# Designing a minibinder against Mytilus FAM72

A phenylalanine on one of the target's helices presents its aromatic ring to the binder, near a strand bearing an arginine and a neighbouring tryptophan. The target is a FAM72 protein (FAM72A/FAM72B) from the mussel Mytilus, and the binder has 68 residues. All structures and outcomes here come from computation, not experiment.

Target sequence: MESDDTFKKQTEIGPQYSNEPVFTLQCNQCESTVCRRGMSAVLLANAEVQLFSTDCPEICDVATTTNLFLAENCDCWLVNMACINCGNCLGYNVRVPCRDCLSSSNNGHLWMFYVGAVSSYERLNYKGEEVLLWGNLNEDEKKYEQFLKDQDICCR

Starting binder: MSVEELLEILKEVLKRQGSATLFIDGMTLEEFKELVEELRESEDLKDYEIYTDDSNAENKFYRIIIEN

Co-folded model of the target and the binder:
Amino acid sequence: MESDDTFKKQTEIGPQYSNEPVFTLQCNQCESTVCRRGMSAVLLANAEVQLFSTDCPEICDVATTTNLFLAENCDCWLVNMACINCGNCLGYNVRVPCRDCLSSSNNGHLWMFYVGAVSSYERLNYKGEEVLLWGNLNEDEKKYEQFLKDQDICCR
Amino acid sequence: MSVEELLEILKEVLKRQGSATLFIDGMTLEEFKELVEELRESEDLKDYEIYTDDSNAENKFYRIIIEN
Repeated sequence: MESDDTFKKQTEIGPQYSNEPVFTLQCNQCESTVCRRGMSAVLLANAEVQLFSTDCPEICDVATTTNLFLAENCDCWLVNMACINCGNCLGYNVRVPCRDCLSSSNNGHLWMFYVGAVSSYERLNYKGEEVLLWGNLNEDEKKYEQFLKDQDICCR
Repeated sequence: MSVEELLEILKEVLKRQGSATLFIDGMTLEEFKELVEELRESEDLKDYEIYTDDSNAENKFYRIIIEN
């Protein structure tokens, strides 16, 4: 039995990804922000397929289908992901990964946006001063939440 | 999708690889526990051990591992 500790470690990005830029993603049809935690990625099964991956999309701005379907490039079972505002197909979410995907060294992200479905922008830190990197993302979000509390105690 | 349809997918995955990992988001902890109980009661999975991880339930994110 293999222990699967990757789930508990999703709150920390692997050190090889710490210098990757964080992207904001917007639906290319309606411009709704659908993700603020994007990472440029390629499909594990075919590195020529470019995607954006994330650990957490903007949950209130995306919807998934309930029916699983088999991926074209591996034995993973997926659900479709769509923009809530306009219905545009944005990508997919991995529900049942295949053994190869589970055993491979990767960033651990389960949400994928098609590069052609979104517009992407490098995200700046909460001060707006520099490009935000994945190694600093969780700390930057904590500082932003504290910044909001200091200015508006009703905004929670 | 029904639990019956999910079970058919899990059976195929288990036949192919001997184990399955299922990620779930968006359900309450109570709904997750009901799903797990339904899976544990299934004749289709009676020969497998089912492990669950609800440590991220605050974000409604769960994992189920099924193996021999």

At the start, the binder's first helix lies against target L68, D75, W77, V96 and R99. Its first strand pairs with the backbone of target R95, and its other strands reach that phenylalanine, F7. Each candidate adds mutations to the baseline, the best binder so far, and is compared with it.

## T21V/D25Q

What is T21V/D25Q likely to do to binding?

Prediction: Likely diminish it greatly, so the baseline stays.

Both positions lie on the binder's first strand. T21 only grazes the target, whereas V21 rests against target L102. D25 forms a salt bridge with target R95 and touches W111, and neutral Q25 keeps only the W111 contact. Losing the charge pair without a replacement may be costly, but the mutations are not tested separately.

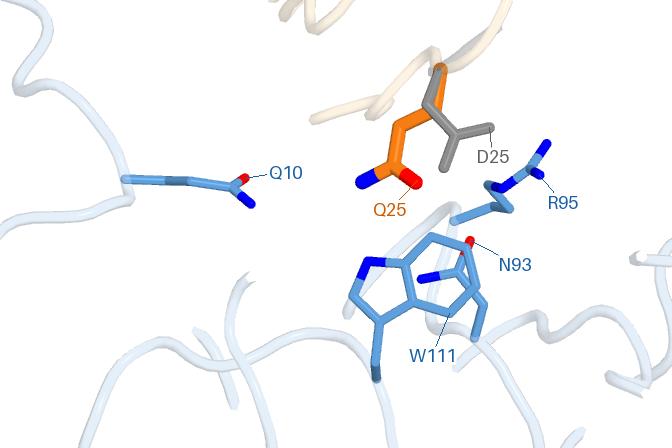
D25Q near target R95 and W111, with the old side chain gray, the new one orange and target residues blue. Dashes in these pictures mark polar contacts in a single prediction; the text counts only contacts that most of the models share.

## Y62M

Is binding to the target enhanced by the Y62M variant?

Prediction: No, it is essentially unaltered, and the mutation is dropped.

Y62, on the binder's third strand, just brushes target F7, and methionine makes no lasting contact. The ring probably contributes little to the interface.

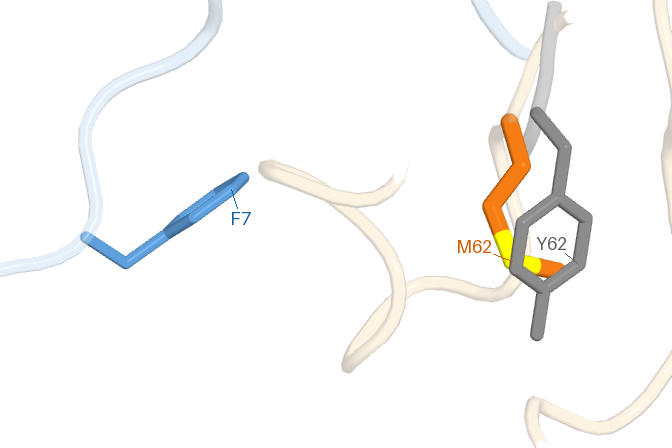
Y62M beside target F7.

## T52A/R63M

Does T52A/R63M leave binding unchanged?

Prediction: No, binding goes up, and this candidate becomes the baseline.

Position 52, on the second strand, stays clear of the target either way. On the third strand, R63 touches target F7 and forms a salt bridge with D4, while M63 lies against target T6, F7 and Q10. Binder F23 also reaches target Q10, binder F61 meets target C56, and binder D53 gains a hydrogen bond to the target's F7 backbone. A flexible, nonpolar side chain plausibly suits the surface around F7, though T52A may share the credit.

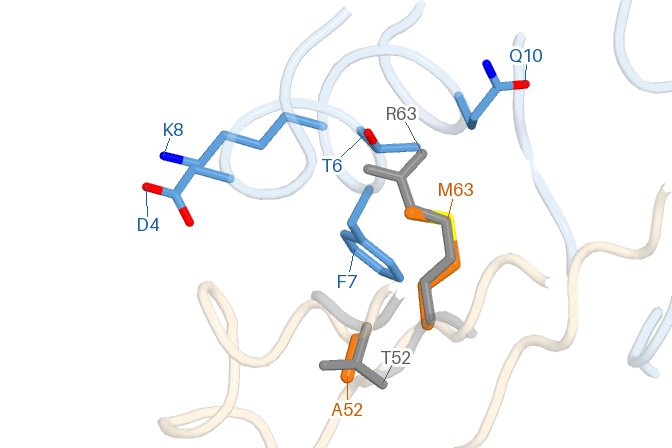
R63M and T52A with target D4, T6, F7 and Q10.

## D53E

Does D53E favour binding or disfavour it?

Prediction: It strongly disfavours it, and D53 stays.

On the second strand, D53 hydrogen-bonds to the backbone of target F7. Glutamate has the same charge but is one carbon longer, and finds no stable partner. Binder F23 also loses target F7 and Q10, and binder D25 loses its salt bridge to target R95. The extra length appears to unsettle the wider interface.

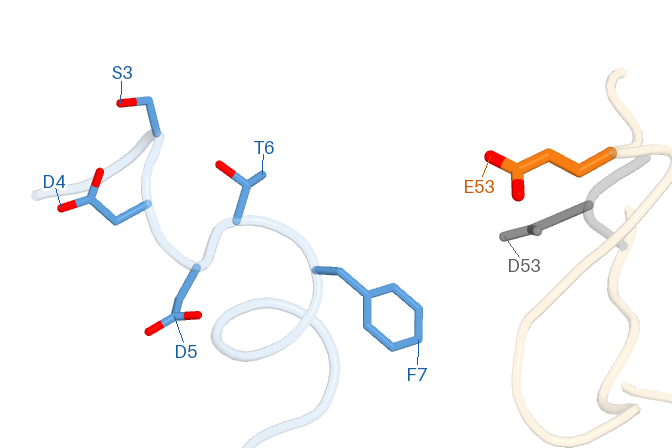
D53E near target D5, T6 and F7.

## D25Y

Can the D25Y variant out-bind the baseline?

Prediction: Yes, it can, and D25Y is carried forward.

Tyrosine gives up the salt bridge and lies against both target R95 and W111. An aromatic ring can cover the flat face of an arginine and the rings of a tryptophan, which may be worth more than the charge pair. The gain comes even though binder L22, D53 and F61 lose their links to target R95, the F7 backbone and C56, respectively.

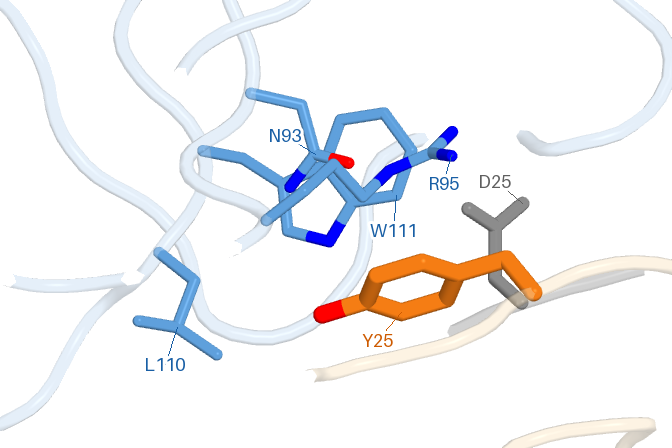
D25Y with target R95 and W111.

## F23M

What is F23M likely to do to binding?

Prediction: Likely diminish it sharply, so F23 is kept.

F23, on the first strand, makes a backbone hydrogen bond with target R95 and nestles against P97 and L110. Methionine keeps these and adds packing on R95, so the contacts do not explain the loss. A rigid, flat ring may fill this space better than a flexible chain.

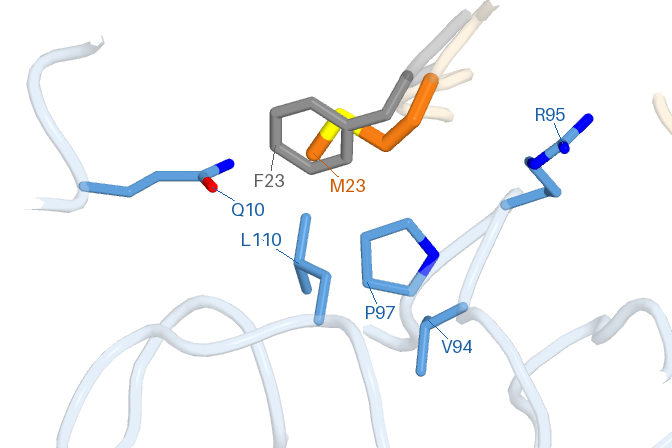
F23M among target R95, P97 and L110.

## V13T

Is binding to the target enhanced by the V13T variant?

Prediction: No, it is about the same, and V13 remains.

Both side chains reach target V96 from the binder's first helix, and binder T21 and F23 pick up target P97 and R95, respectively. Threonine is shaped much like valine, which may be why its hydroxyl is tolerated.

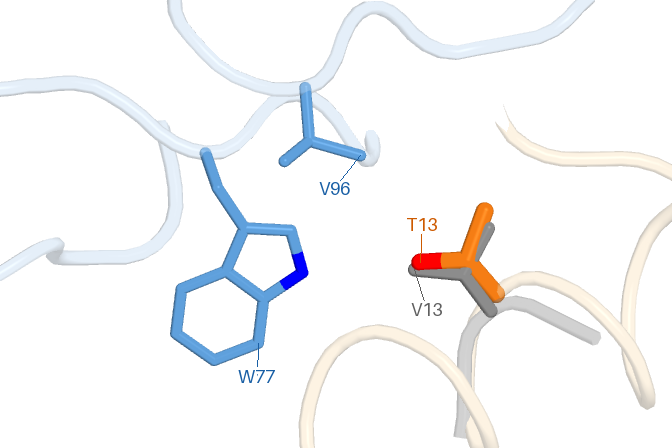
V13T near target W77 and V96.

## M1N/Q17W

Does M1N/Q17W leave binding unchanged?

Prediction: No, binding goes down, and neither mutation is kept.

At the binder's N-terminus, M1 rests on target L68, while polar N1 only skims T66 and N67. On the first helix, Q17 hydrogen-bonds to target R99 through both its backbone and its side chain. Tryptophan spreads across target D75, C98 and R99 but loses the side-chain bond to the R99 backbone. Binder V13 also leaves target V96. Either mutation could be responsible.

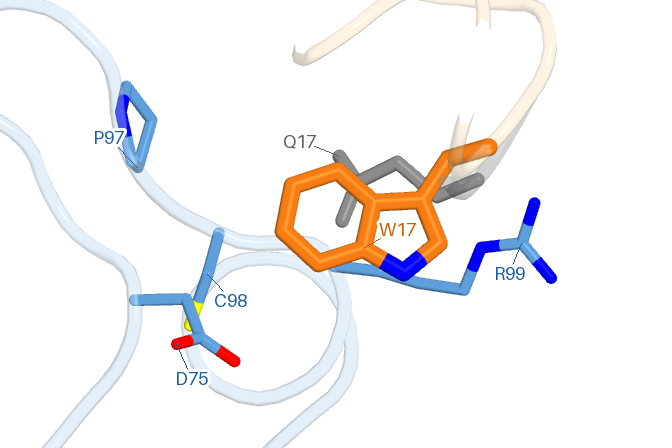
Q17W with target D75, C98 and R99.

## Y25L

Does Y25L favour binding or disfavour it?

Prediction: It heavily disfavours it, so the baseline stands.

With leucine in place of the tyrosine that covers target R95 and W111, the model cannot place the binder reliably, and the new contacts are unknown. Hydrophobicity alone seems insufficient here, perhaps because leucine lacks the ring's reach and flat face.

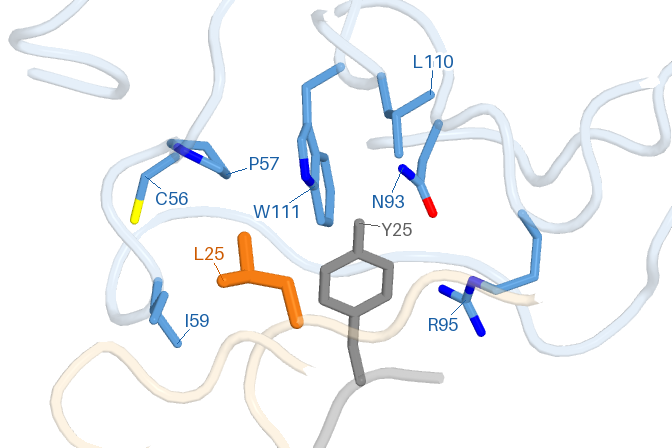
Y25L with target R95, L110 and W111.

## Y25D/M63F

Can the Y25D/M63F variant out-bind the baseline?

Prediction: No, it falls far short and is set aside.

The restored D25 touches target W111 but does not recover its salt bridge with R95. F63 makes no lasting contact where M63 lay on target T6 and F7. The binder shifts, its L22 meeting target V96 and its D53 leaving target F7. Undoing D25Y probably accounts for some of the loss, and a bulky ring at 63 may add to it.

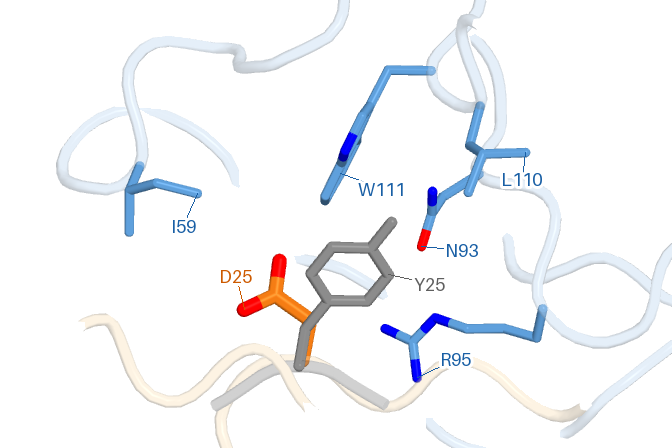
Y25D near target R95 and W111.

## F23V

What is F23V likely to do to binding?

Prediction: Likely diminish it, and the baseline is unchanged.

Valine preserves the backbone bond to target R95 and touches R95, P97 and L110. Binder T21 reaches target P97, and binder Y25 gains a hydrogen bond to target W111. These additions do not compensate, possibly because a small side chain leaves part of the ring's space empty.

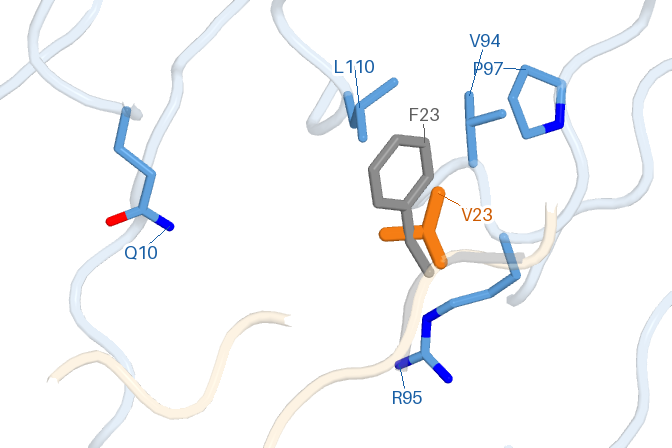
F23V among target R95, P97 and L110.

## F61L

Is binding to the target enhanced by the F61L variant?

Prediction: No, it is essentially unaltered, so the mutation is not adopted.

Leucine touches target F7 from the third strand, as phenylalanine does. Nearby contacts rearrange: binder Y25 reaches target F7, binder M63 leaves it, and binder D53 trades packing for a hydrogen bond to its backbone. A ring seems unnecessary at 61.

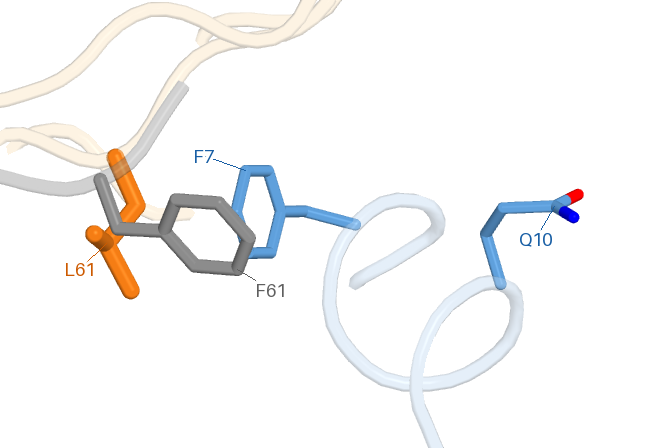
F61L beside target F7 and Q10.

## E49P/Y51F

Does E49P/Y51F leave binding unchanged?

Prediction: Yes, more or less, and the baseline stays.

Both positions are on the second strand. Neither residue at 49 engages the target, and F51 loses the contact that Y51 makes with the target's own M1. That contact with a chain end is probably of little value.

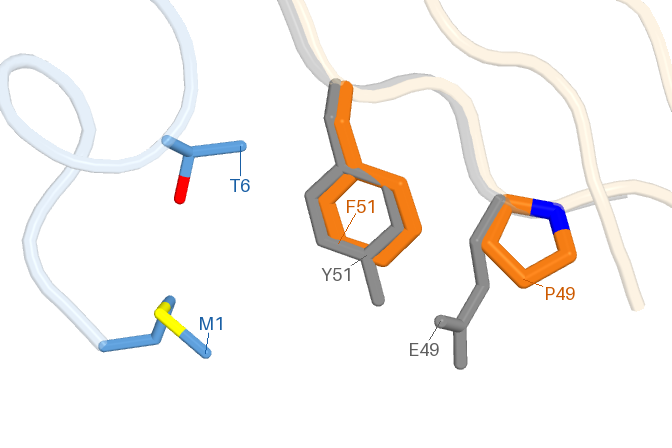
Y51F and E49P with target M1 and T6.

## F23Y

Does F23Y favour binding or disfavour it?

Prediction: It disfavours it, and F23 stays.

Tyrosine keeps the backbone bond to target R95 and touches R95, P97 and L110, but the binder shifts, bringing its T21 against target P97. The added hydroxyl may not fit. With methionine and valine also predicted to bind less well, this spot seems to select for phenylalanine's particular shape.

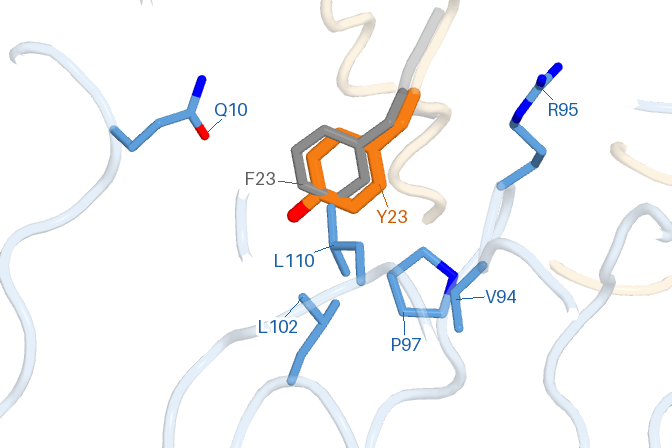
F23Y among target R95, P97 and L110.

## Q17R

Can the Q17R variant out-bind the baseline?

Prediction: No, it falls a long way short, so Q17 is retained.

Arginine touches target C98, and its backbone still bonds to target R99. Like tryptophan, however, it lacks glutamine's side-chain bond to the R99 backbone, a plausible cause of the loss. Placing a positive charge near R99 may add a further penalty.

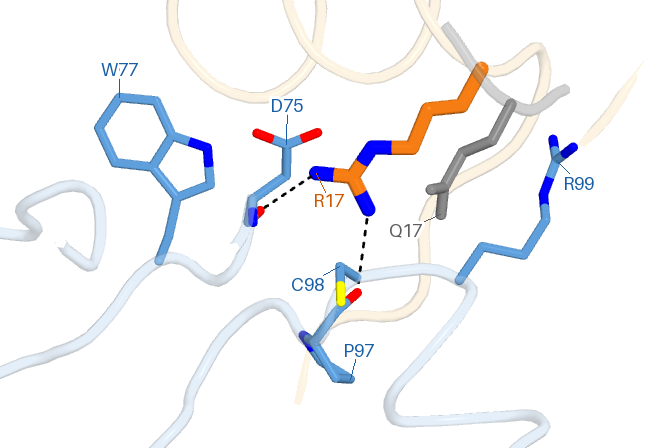
Q17R near target C98 and R99.

## M1L/I9Y

What is M1L/I9Y likely to do to binding?

Prediction: Likely diminish it severely, and both mutations are discarded.

In the baseline, binder M1 touches target L68, and binder I9, on the first helix, sits against target L68 and W77. This candidate has no dependable modelled placement. Tyrosine may be too large for that hydrophobic patch, but its effect cannot be separated from that of M1L.

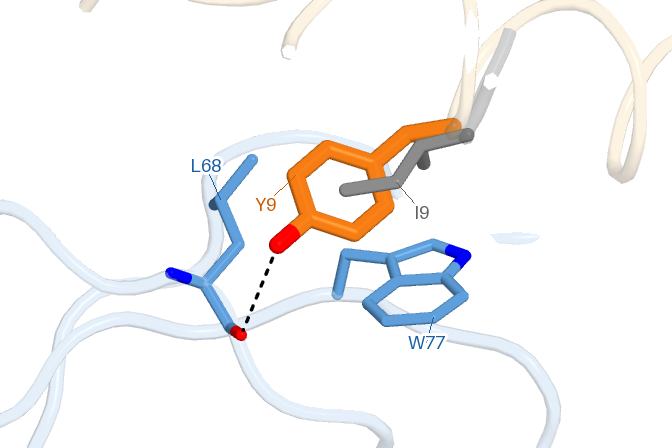
I9Y with target L68 and W77.

## F61E

Is binding to the target enhanced by the F61E variant?

Prediction: Yes, it is enhanced, and this candidate becomes the baseline.

Glutamate still touches target F7. Binder Y25 now reaches F7 too, binder F23 packs against target R95, and binder D53 moves from target F7 to T6. Removing the ring may let neighbours settle, but F61L also brings Y25 to F7 with no predicted gain. Glutamate's polarity may matter, although no salt bridge appears and the contacts leave the reason open.

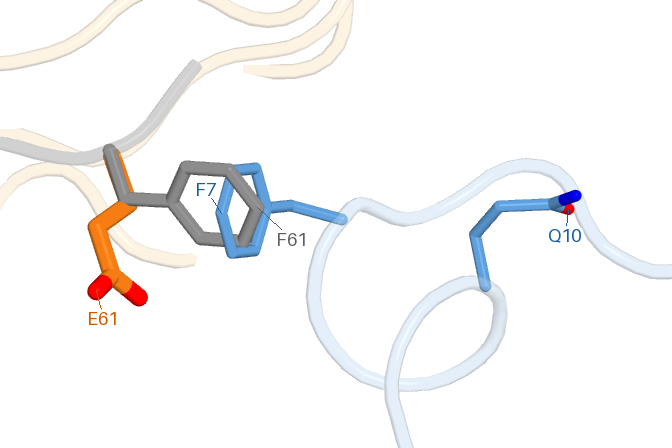
F61E beside target F7 and Q10.

## I65V

Does I65V leave binding unchanged?

Prediction: Yes, essentially unchanged, and I65 is kept.

Neither residue at this third-strand position holds a contact with the target, so trimming one carbon probably goes unnoticed at the interface.

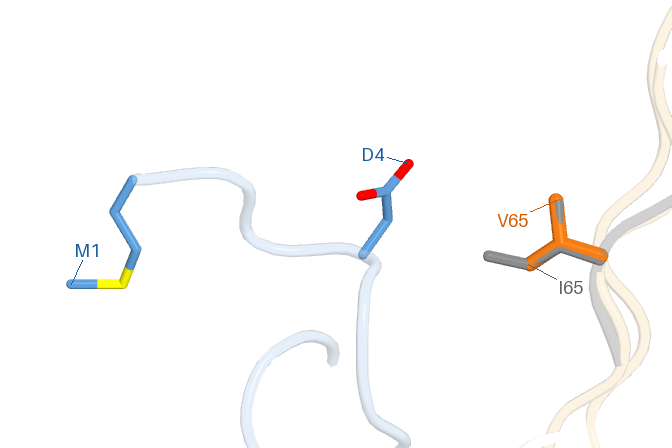
I65V with target M1 and D4.

## The final design

The best design carries D25Y/T52A/F61E/R63M. It is predicted to bind far better than the starting binder, and its interface is modelled with confidence.

Final binder: MSVEELLEILKEVLKRQGSATLFIYGMTLEEFKELVEELRESEDLKDYEIYADDSNAENKEYMIIIEN

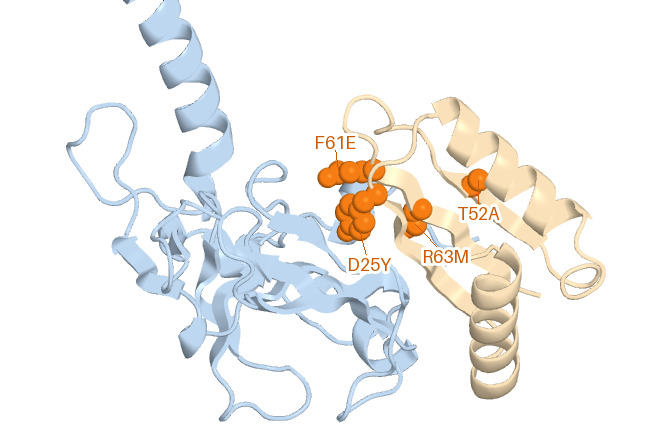
The final complex, with the target pale blue, the binder pale orange and the side chains that differ from the start as orange spheres.

## What this target wants from a binder

The predictions favor a binder strand paired with the backbone of target R95 and carrying two aromatic rings. Phenylalanine at 23 fits against target P97 and L110, and tyrosine at 25 covers target R95 and W111. Around target F7, they favor a short aspartate at 53, glutamate at 61 and methionine at 63, the last tested only alongside T52A.

On the binder's helix, the favored design keeps glutamine at 17 to hydrogen-bond with the target's R99 backbone, and valine at 13 against target V96, where threonine is also tolerated. It also keeps I9 against target L68 and W77, M1 on target L68, and R16 paired with target D75, though none of these is tested alone.

The predictions argue against methionine, valine or tyrosine at 23, leucine at 25, glutamate at 53 and arginine at 17. Large rings at 9, 17 and 63 are suspect, but appear only in paired mutations. The changes tried at 49, 51, 62 and 65 make little predicted difference. Overall, well-fitted side chains appear to count for more than extra contacts or preserved salt bridges.